Engineer: What is the target?

Analyst: A DUF1659 domain-containing protein from Clostridium, possibly just one domain of it. The site combines a largely hydrophobic helix face with neighbouring strands and loops that carry basic residues.

Engineer: The target sequence is: MAVIKNLRTKSLIVEMESGVDKNGKTTFRKKTFSNIKLDATDESIYAVANAISKILAPETNEYLLDELSVLSKSE

The starting 92-residue minibinder is: GEEEEEEEEEDLDAFLSDEQLNEFFDTMLDFAESGTVKPVPLPSSKGSYTVSFEVRKDKDGEEYLVVSFYSKNTGKTKVFAFALDGTLLFSN

Structure prediction before any mutation:
Amino acid sequence: MAVIKNLRTKSLIVEMESGVDKNGKTTFRKKTFSNIKLDATDESIYAVANAISKILAPETNEYLLDELSVLSKSE
Amino acid sequence: GEEEEEEEEEDLDAFLSDEQLNEFFDTMLDFAESGTVKPVPLPSSKGSYTVSFEVRKDKDGEEYLVVSFYSKNTGKTKVFAFALDGTLLFSN
Repeated sequence: MAVIKNLRTKSLIVEMESGVDKNGKTTFRKKTFSNIKLDATDESIYAVANAISKILAPETNEYLLDELSVLSKSE
Repeated sequence: GEEEEEEEEEDLDAFLSDEQLNEFFDTMLDFAESGTVKPVPLPSSKGSYTVSFEVRKDKDGEEYLVVSFYSKNTGKTKVFAFALDGTLLFSN
């Protein structure tokens, strides 16, 4: 008996500088791009994240790929 | 070091709708994966910008995506050109 993992959703999260808190620390906000087609490659998604980073005014920090999968048993 | 209103700067993030950003995402993804884009929707007046897309070729035959943001507030057009891998080739 094997456990199968099936991908259900992909989302890209771009983290951006948002401001400075009362203590002088940089704060961040996230922009989420949901419902990415499942057959999109990581390479292509990274290319899009880089392009978006050039269009957005605030400096971007991290690009996060959020994947949700279903676990099930074969048969 | 952000530029503020004293020189009439427009932050694209502040004036693009979520719909326009999603349109850019989908268009750039199609370009990155296939070197082509689906038919570009007619420009809309949502937000402060009109956004348009065009695929062009350089002198070596390599395709790149040109994205233009026209601001009705300033009459200026901000242009970005991206390679298939998302590298910024030029902007104004």

What evidence do we have?

Analyst: Every structure and outcome here is a computed prediction, with no binding measurements behind it. Each step modifies the incumbent, the best design so far, and replacements always refer to the binder.

Engineer: How does Asp13→Glu + Phe25→Met + Val67→Ile affect recognition of the target?

Analyst: Predicted recognition suffers. In a loop, Glu13 adds a salt bridge to target Lys31 but leaves Pro58. On the first helix, Met25 keeps most of the phenylalanine's hydrophobic contacts but loses target Leu12. Strand position 67 makes no steady contact either way. No single cause stands out.

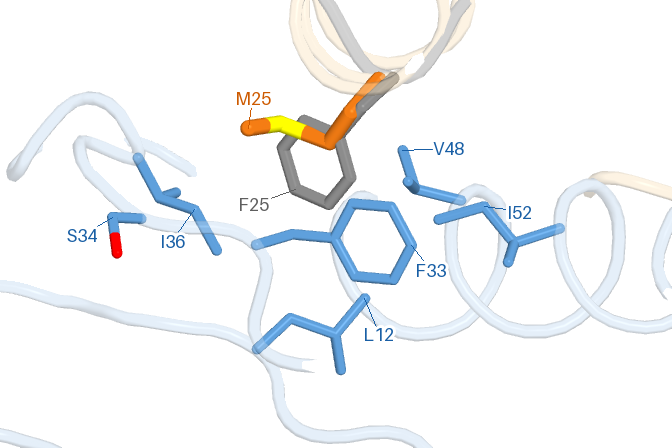
Phe25→Met near target Leu12, Phe33, Ile36, Val48 and Ile52, with the old side chain gray, the new orange and target residues blue. Only one of the repeated predictions is pictured each time, with dashes for its possible hydrogen bonds; a bond that most other predictions lack is treated as absent in the text.

Engineer: Which binds more tightly, Phe24→Leu + Ala32→Asp + Leu88→Phe or the incumbent?

Analyst: The incumbent, by a wide predicted margin. The pose shifts, and helix residue Leu24 keeps only target Ile52, losing Ala51 and Ile55. Asp32 hydrogen-bonds to target Ser44, but loop residue Phe88 hardly reaches target Lys54. Poorer hydrophobic coverage may outweigh the new bond.

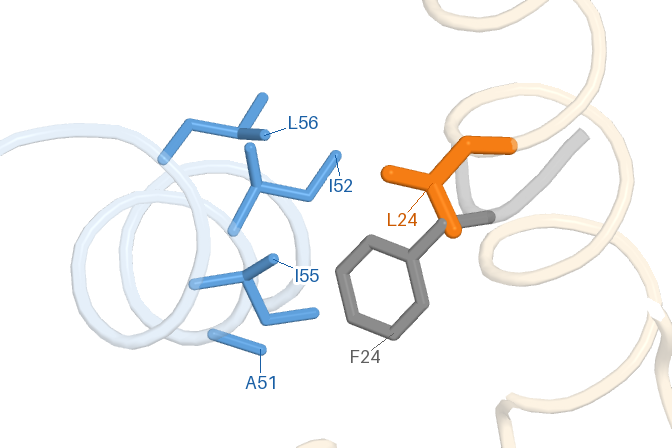
Phe24→Leu beside target Ala51, Ile52 and Ile55.

Engineer: Is binding diminished with Asp13→Glu + Phe82→Tyr + Leu88→Ala?

Analyst: Yes, in the prediction. Glu13 again bridges target Arg29 and Lys31, and Ala88 still meets target Lys54. But strand residue Tyr82 loses Lys54, while binder Phe24 and Met28 lose target Ala51, suggesting a looser fit along the target helix.

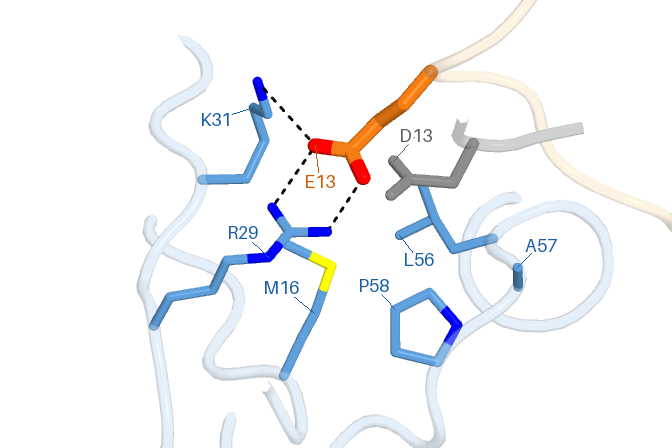
Asp13→Glu near target Arg29, Lys31 and Leu56.

Engineer: Does Leu21→Ala + Asp30→Asn + Ala32→Gly bind more tightly than the incumbent?

Analyst: No; predicted binding is much weaker, and no reliable pose emerges. These helix positions previously supplied packing on target Lys31, a salt bridge to Lys37 and contact with Ser44. Glycine may also destabilise the helix.

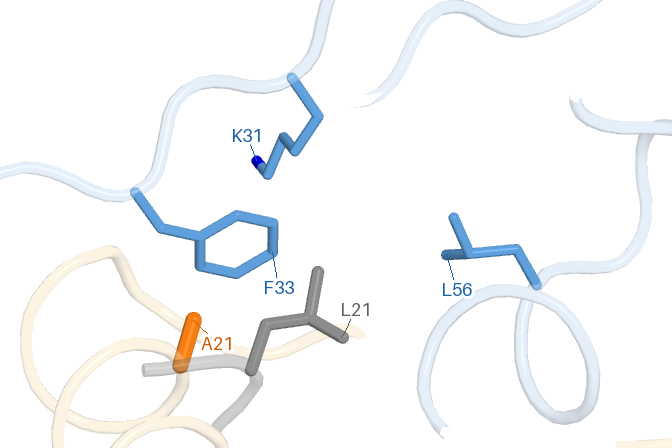
Leu21→Ala, overlaid on the earlier design's pose, near target Lys31 and Phe33.

Engineer: What would Leu16→Ala + Phe25→Leu + Met28→Trp do to binding strength?

Analyst: It is predicted to weaken it greatly. Ala16 gives up a marginal loop contact with target Ile55, and Leu25 loses target Leu12. Trp28 adds target Ala47, but binder residues 29, 32 and 33 each lose a contact, so its bulk may push that end of the helix away.

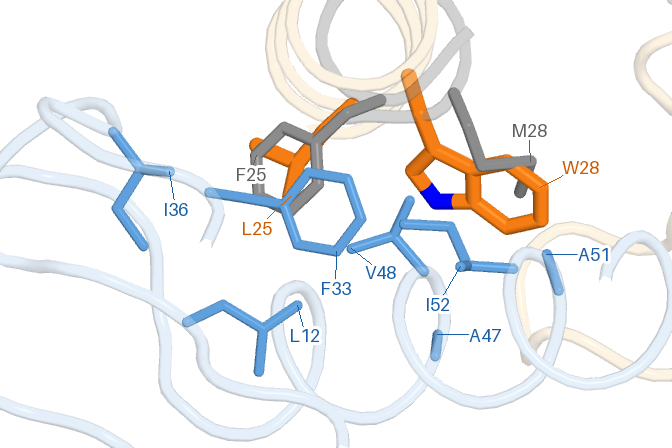
Phe25→Leu + Met28→Trp among target Phe33, Ala47, Val48 and Ala51.

Engineer: Does Phe25→Gln + Glu33→Trp + Phe80→Tyr give the target a stronger partner?

Analyst: No, a far weaker one is predicted, without a dependable pose. Gln25 puts a polar group where a ring filled a hydrophobic patch. Trp33 cannot reproduce the glutamate's salt bridge to target Lys37 and is a poor substitute for its hydrogen bonds to Thr41 and Ser44. Either could matter, obscuring any effect of Tyr80, where phenylalanine met target Ile55.

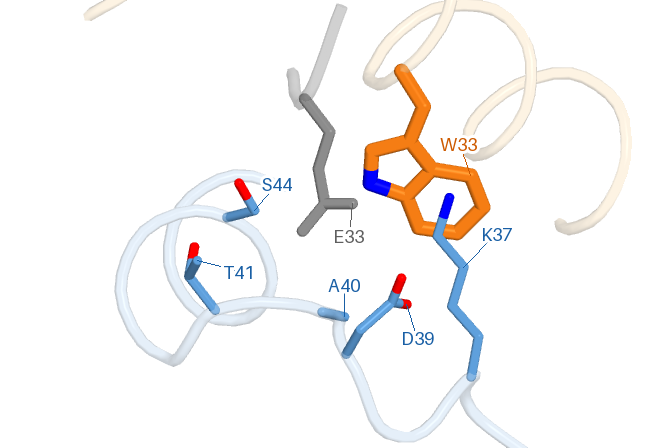
Glu33→Trp, overlaid on the earlier design's pose, near target Lys37, Thr41 and Ser44.

Engineer: How does recognition respond to Asp13→Asn + Leu29→Phe + Phe69→Trp?

Analyst: It is predicted to suffer. Neutral Asn13 loses the salt bridge to target Arg29. Phe29 gains target Ile36 and Ile45, but binder Glu33 loses its bridge to target Lys37. Strand residue Trp69 still meets target Ile55. Extra packing apparently fails to repay the lost charge pairs.

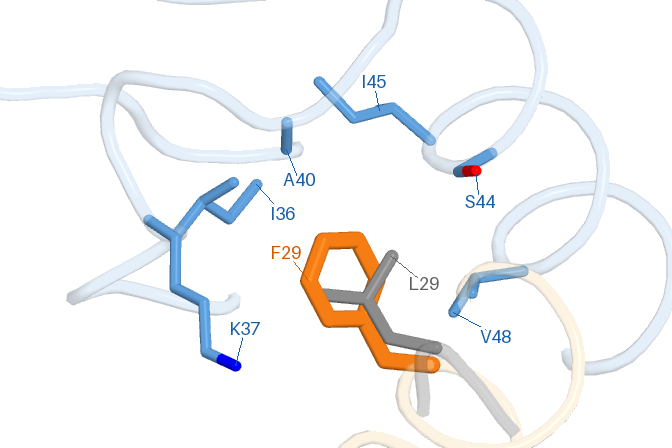
Leu29→Phe among target Ile36, Lys37, Ile45 and Val48.

Engineer: Compare Leu21→Gln + Phe25→Met + Asp26→Leu with the incumbent. Which binds more tightly?

Analyst: The variant, as modelled, so all three replacements carry forward. Gln21 hydrogen-bonds to target Lys31 where leucine only packed, and binder Asp13 gains a bridge to that lysine. Met25 retains target Phe33, Ile36 and Ile52, while Leu26 grazes the target's Ser34 loop, which aspartate did not steadily reach. Polar pairing around Lys31 is a plausible contributor; Met25 also appeared in a losing combination.

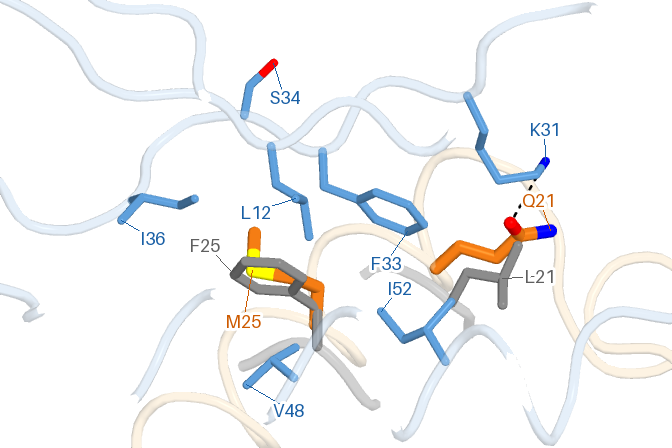
Phe25→Met + Leu21→Gln near target Lys31, Phe33, Ile36 and Ile52.

Engineer: Does Asp13→Glu + Lys76→Arg + Phe80→Tyr diminish binding?

Analyst: No; predicted binding is enhanced, and this becomes the incumbent. The longer Glu13 keeps both salt bridges and adds packing on target Lys31 and Leu56, while binder Glu9 reaches target Ala57. On the third strand, Tyr80 still meets target Ile55, and position 76 remains without steady contact. Glu13 was in two losing variants, so any benefit may depend on its neighbours.

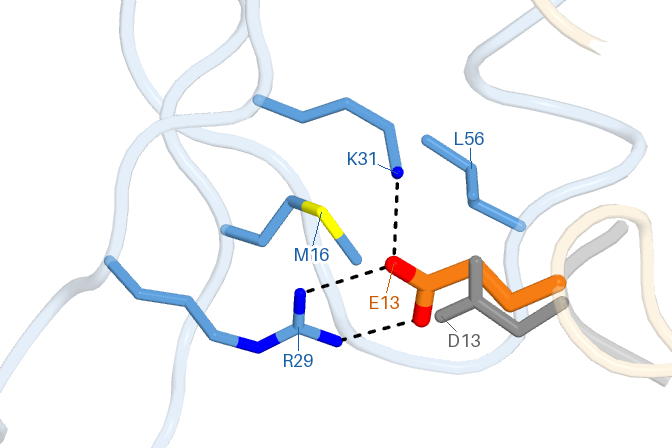
Asp13→Glu beside target Arg29, Lys31 and Leu56.

Engineer: Is Gln21→Ser + Asn22→Gln + Ala32→Val a tighter binder than that one?

Analyst: No; computed binding is weaker. Ser21 seems too short to keep the hydrogen bond to target Lys31. Gln22 preserves a hydrogen bond to the target's Ser34 backbone but loses Phe33. Val32 adds target Ala47, yet binder Glu9 and Asp11 lose contacts around target Ala57.

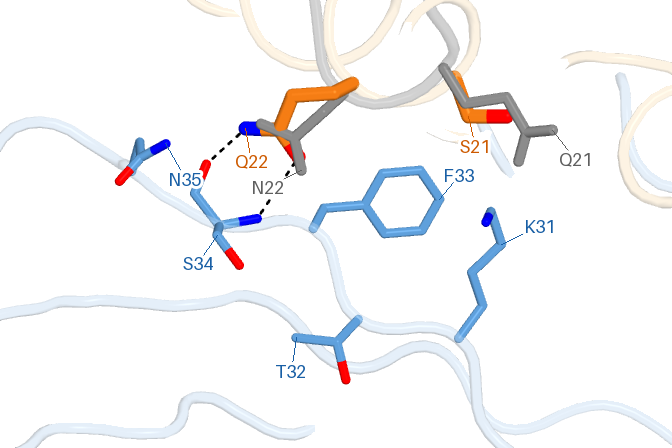
Asn22→Gln + Gln21→Ser near target Lys31, Phe33 and Ser34.

Engineer: What do you expect from Ala32→Ile + Thr36→Lys + Leu65→Phe?

Analyst: Binding is predicted to weaken. Ile32 extends from target Ser44 to Ala47 and Val48, while loop position 36 and strand position 65 make no steady contact before or after. The contacts do not explain the decline.

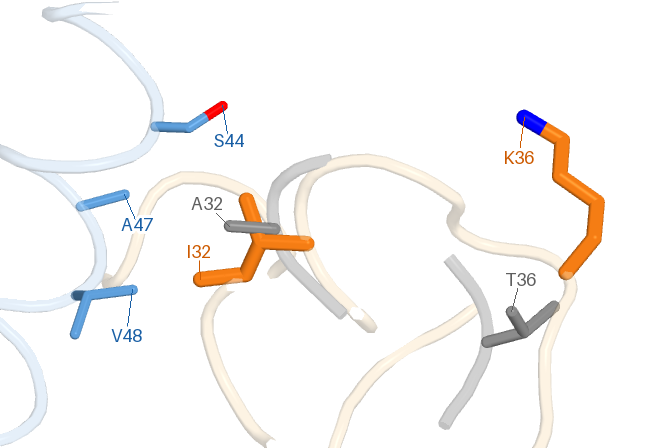
Ala32→Ile + Thr36→Lys, with target Ser44, Ala47 and Val48.

Engineer: Would Ala14→Arg + Asp30→Glu + Ala32→Ile make a stronger partner?

Analyst: No, a weaker one by prediction. Ile32 makes the same added contacts, positions 14 and 30 engage nothing steadily either way, and binder Glu9 loses target Ala57. Isoleucine is the shared suspect, perhaps because its branching suits a helix less well than alanine.

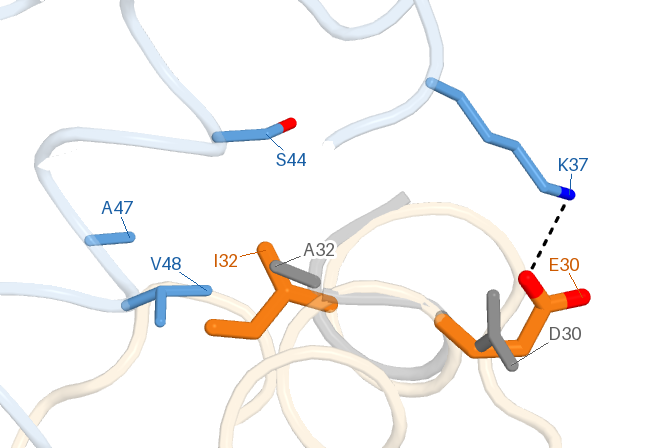
Ala32→Ile + Asp30→Glu near target Lys37, Ser44, Ala47 and Val48.

Engineer: What happens to recognition with Glu13→Asp + Gln21→Leu + Asn22→Gln?

Analyst: It suffers in the model. Asp13 loses both salt bridges, and Leu21 merely packs on target Lys31 instead of hydrogen-bonding. Gln22 keeps the asparagine's contacts. Aspartate bridged both residues when Gln21 was present, hinting that positions 13 and 21 cooperate.

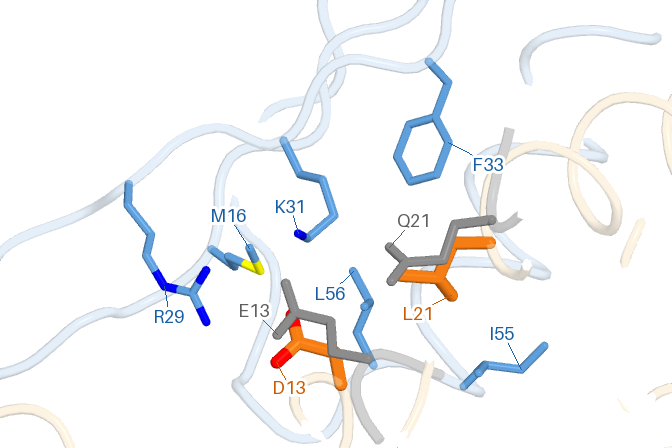
Glu13→Asp + Gln21→Leu near target Arg29, Lys31 and Leu56.

Engineer: Between Leu12→Arg + Glu13→Asp + Ala32→Val and the incumbent, which holds tighter?

Analyst: The incumbent is predicted to. Binder Leu12 packed on target Ile55 and Leu56 and made a backbone hydrogen bond with Ile55. Neither Arg12 nor Asp13 keeps a steady contact, though Val32 adds target Ala47. A positive charge probably fits badly on this hydrophobic spot near basic residues.

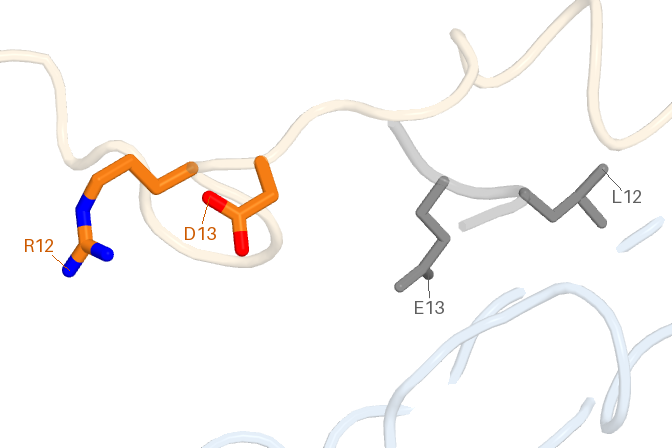
Glu13→Asp + Leu12→Arg, with the old binder overlaid on the new pose and no target residue near enough to draw.

Engineer: Is binding reduced by Met28→Phe + Leu29→Asn + Glu33→Pro?

Analyst: Yes, the predicted loss is large, and no placement is trustworthy. Met28 and Leu29 covered target Val48, with Leu29 also reaching Ile36 and Ile45. Asparagine is a poor match for those hydrophobic side chains, while proline removes the bridge to target Lys37 and may distort the helix.

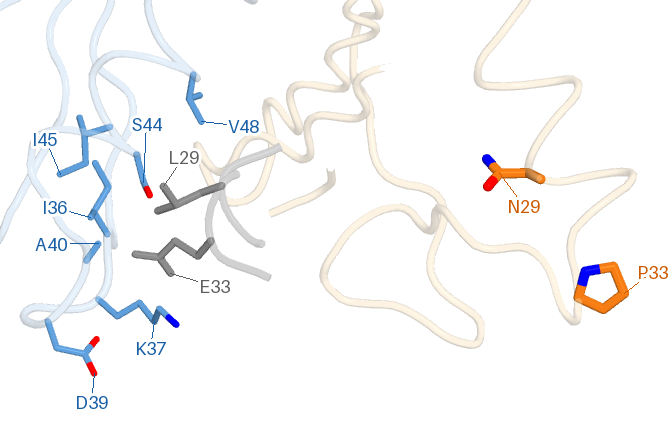
Leu29→Asn + Glu33→Pro, overlaid on the earlier design's pose, near target Ile36, Lys37, Ser44 and Val48.

Engineer: Does Asp11→Glu + Gln21→Lys + Tyr80→Phe tighten binding?

Analyst: No; modelled binding is far weaker. Glu11 loses the aspartate's packing and its hydrogen bond to the target's Ala57 backbone, and binder Leu12 loses its backbone bond too. Lys21 replaces a hydrogen bond with likely repulsion from target Lys31. Phe80 still meets target Ile55.

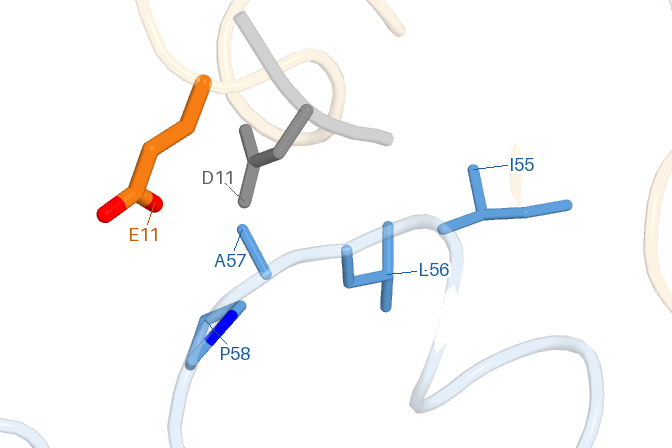
Asp11→Glu near target Leu56, Ala57 and Pro58.

Engineer: And the likely effect of Asp11→Leu + Leu26→Ala + Phe82→Val?

Analyst: Predicted binding is much weaker. Leu11's side chain cannot hydrogen-bond to target Ala57 and only brushes Leu56. Ala26 gives up faint contacts. Val82 loses target Lys54 and scarcely reaches Ala51 and Ile55, presumably leaving a gap where the ring sat.

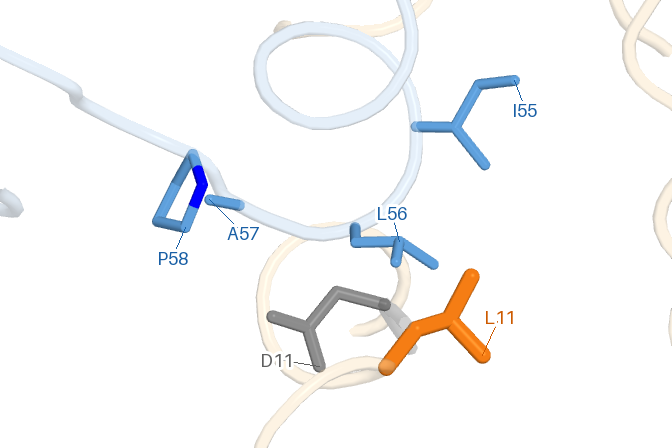
Asp11→Leu near target Ile55, Leu56 and Ala57.

Engineer: Which design is best overall?

Analyst: The one carrying Asp13→Glu + Leu21→Gln + Phe25→Met + Asp26→Leu + Lys76→Arg + Phe80→Tyr. It is predicted to bind far better than the start, with a confidently modelled interface.

Its sequence is: GEEEEEEEEEDLEAFLSDEQQNEFMLTMLDFAESGTVKPVPLPSSKGSYTVSFEVRKDKDGEEYLVVSFYSKNTGRTKVYAFALDGTLLFSN

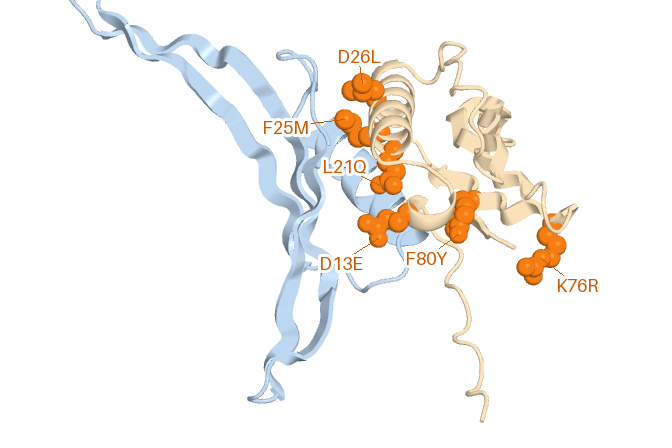
The final complex, with the target pale blue, the binder pale orange and side chains differing from the start as orange spheres.

Engineer: What does this target want from a binder?

Analyst: The predictions favor a hydrophobic centre with polar anchors at both ends. Binder Phe24, Met25, Met28 and Leu29 cover the target helix and nearby Phe33 and Ile36, while aromatics at binder positions 69, 80 and 82 surround target Ile55.

At one end, they favor acidic Glu13 and Asp18 with neutral, polar Gln21 facing the target's Arg29 and Lys31 patch. Short Asp11 and hydrophobic Leu12 hold the target's Ile55 to Ala57 stretch. At the other end, binder Glu33 pairs with target Lys37, beside a small Ala32.

Since replacements always came in groups, individual effects remain inferences. The predictions argue against positive charge at binder positions 12 or 21, polar residues at 25 or 29, smaller side chains at 24 or 82, extra bulk at 28 or 32, and giving up Asp11 or Glu33.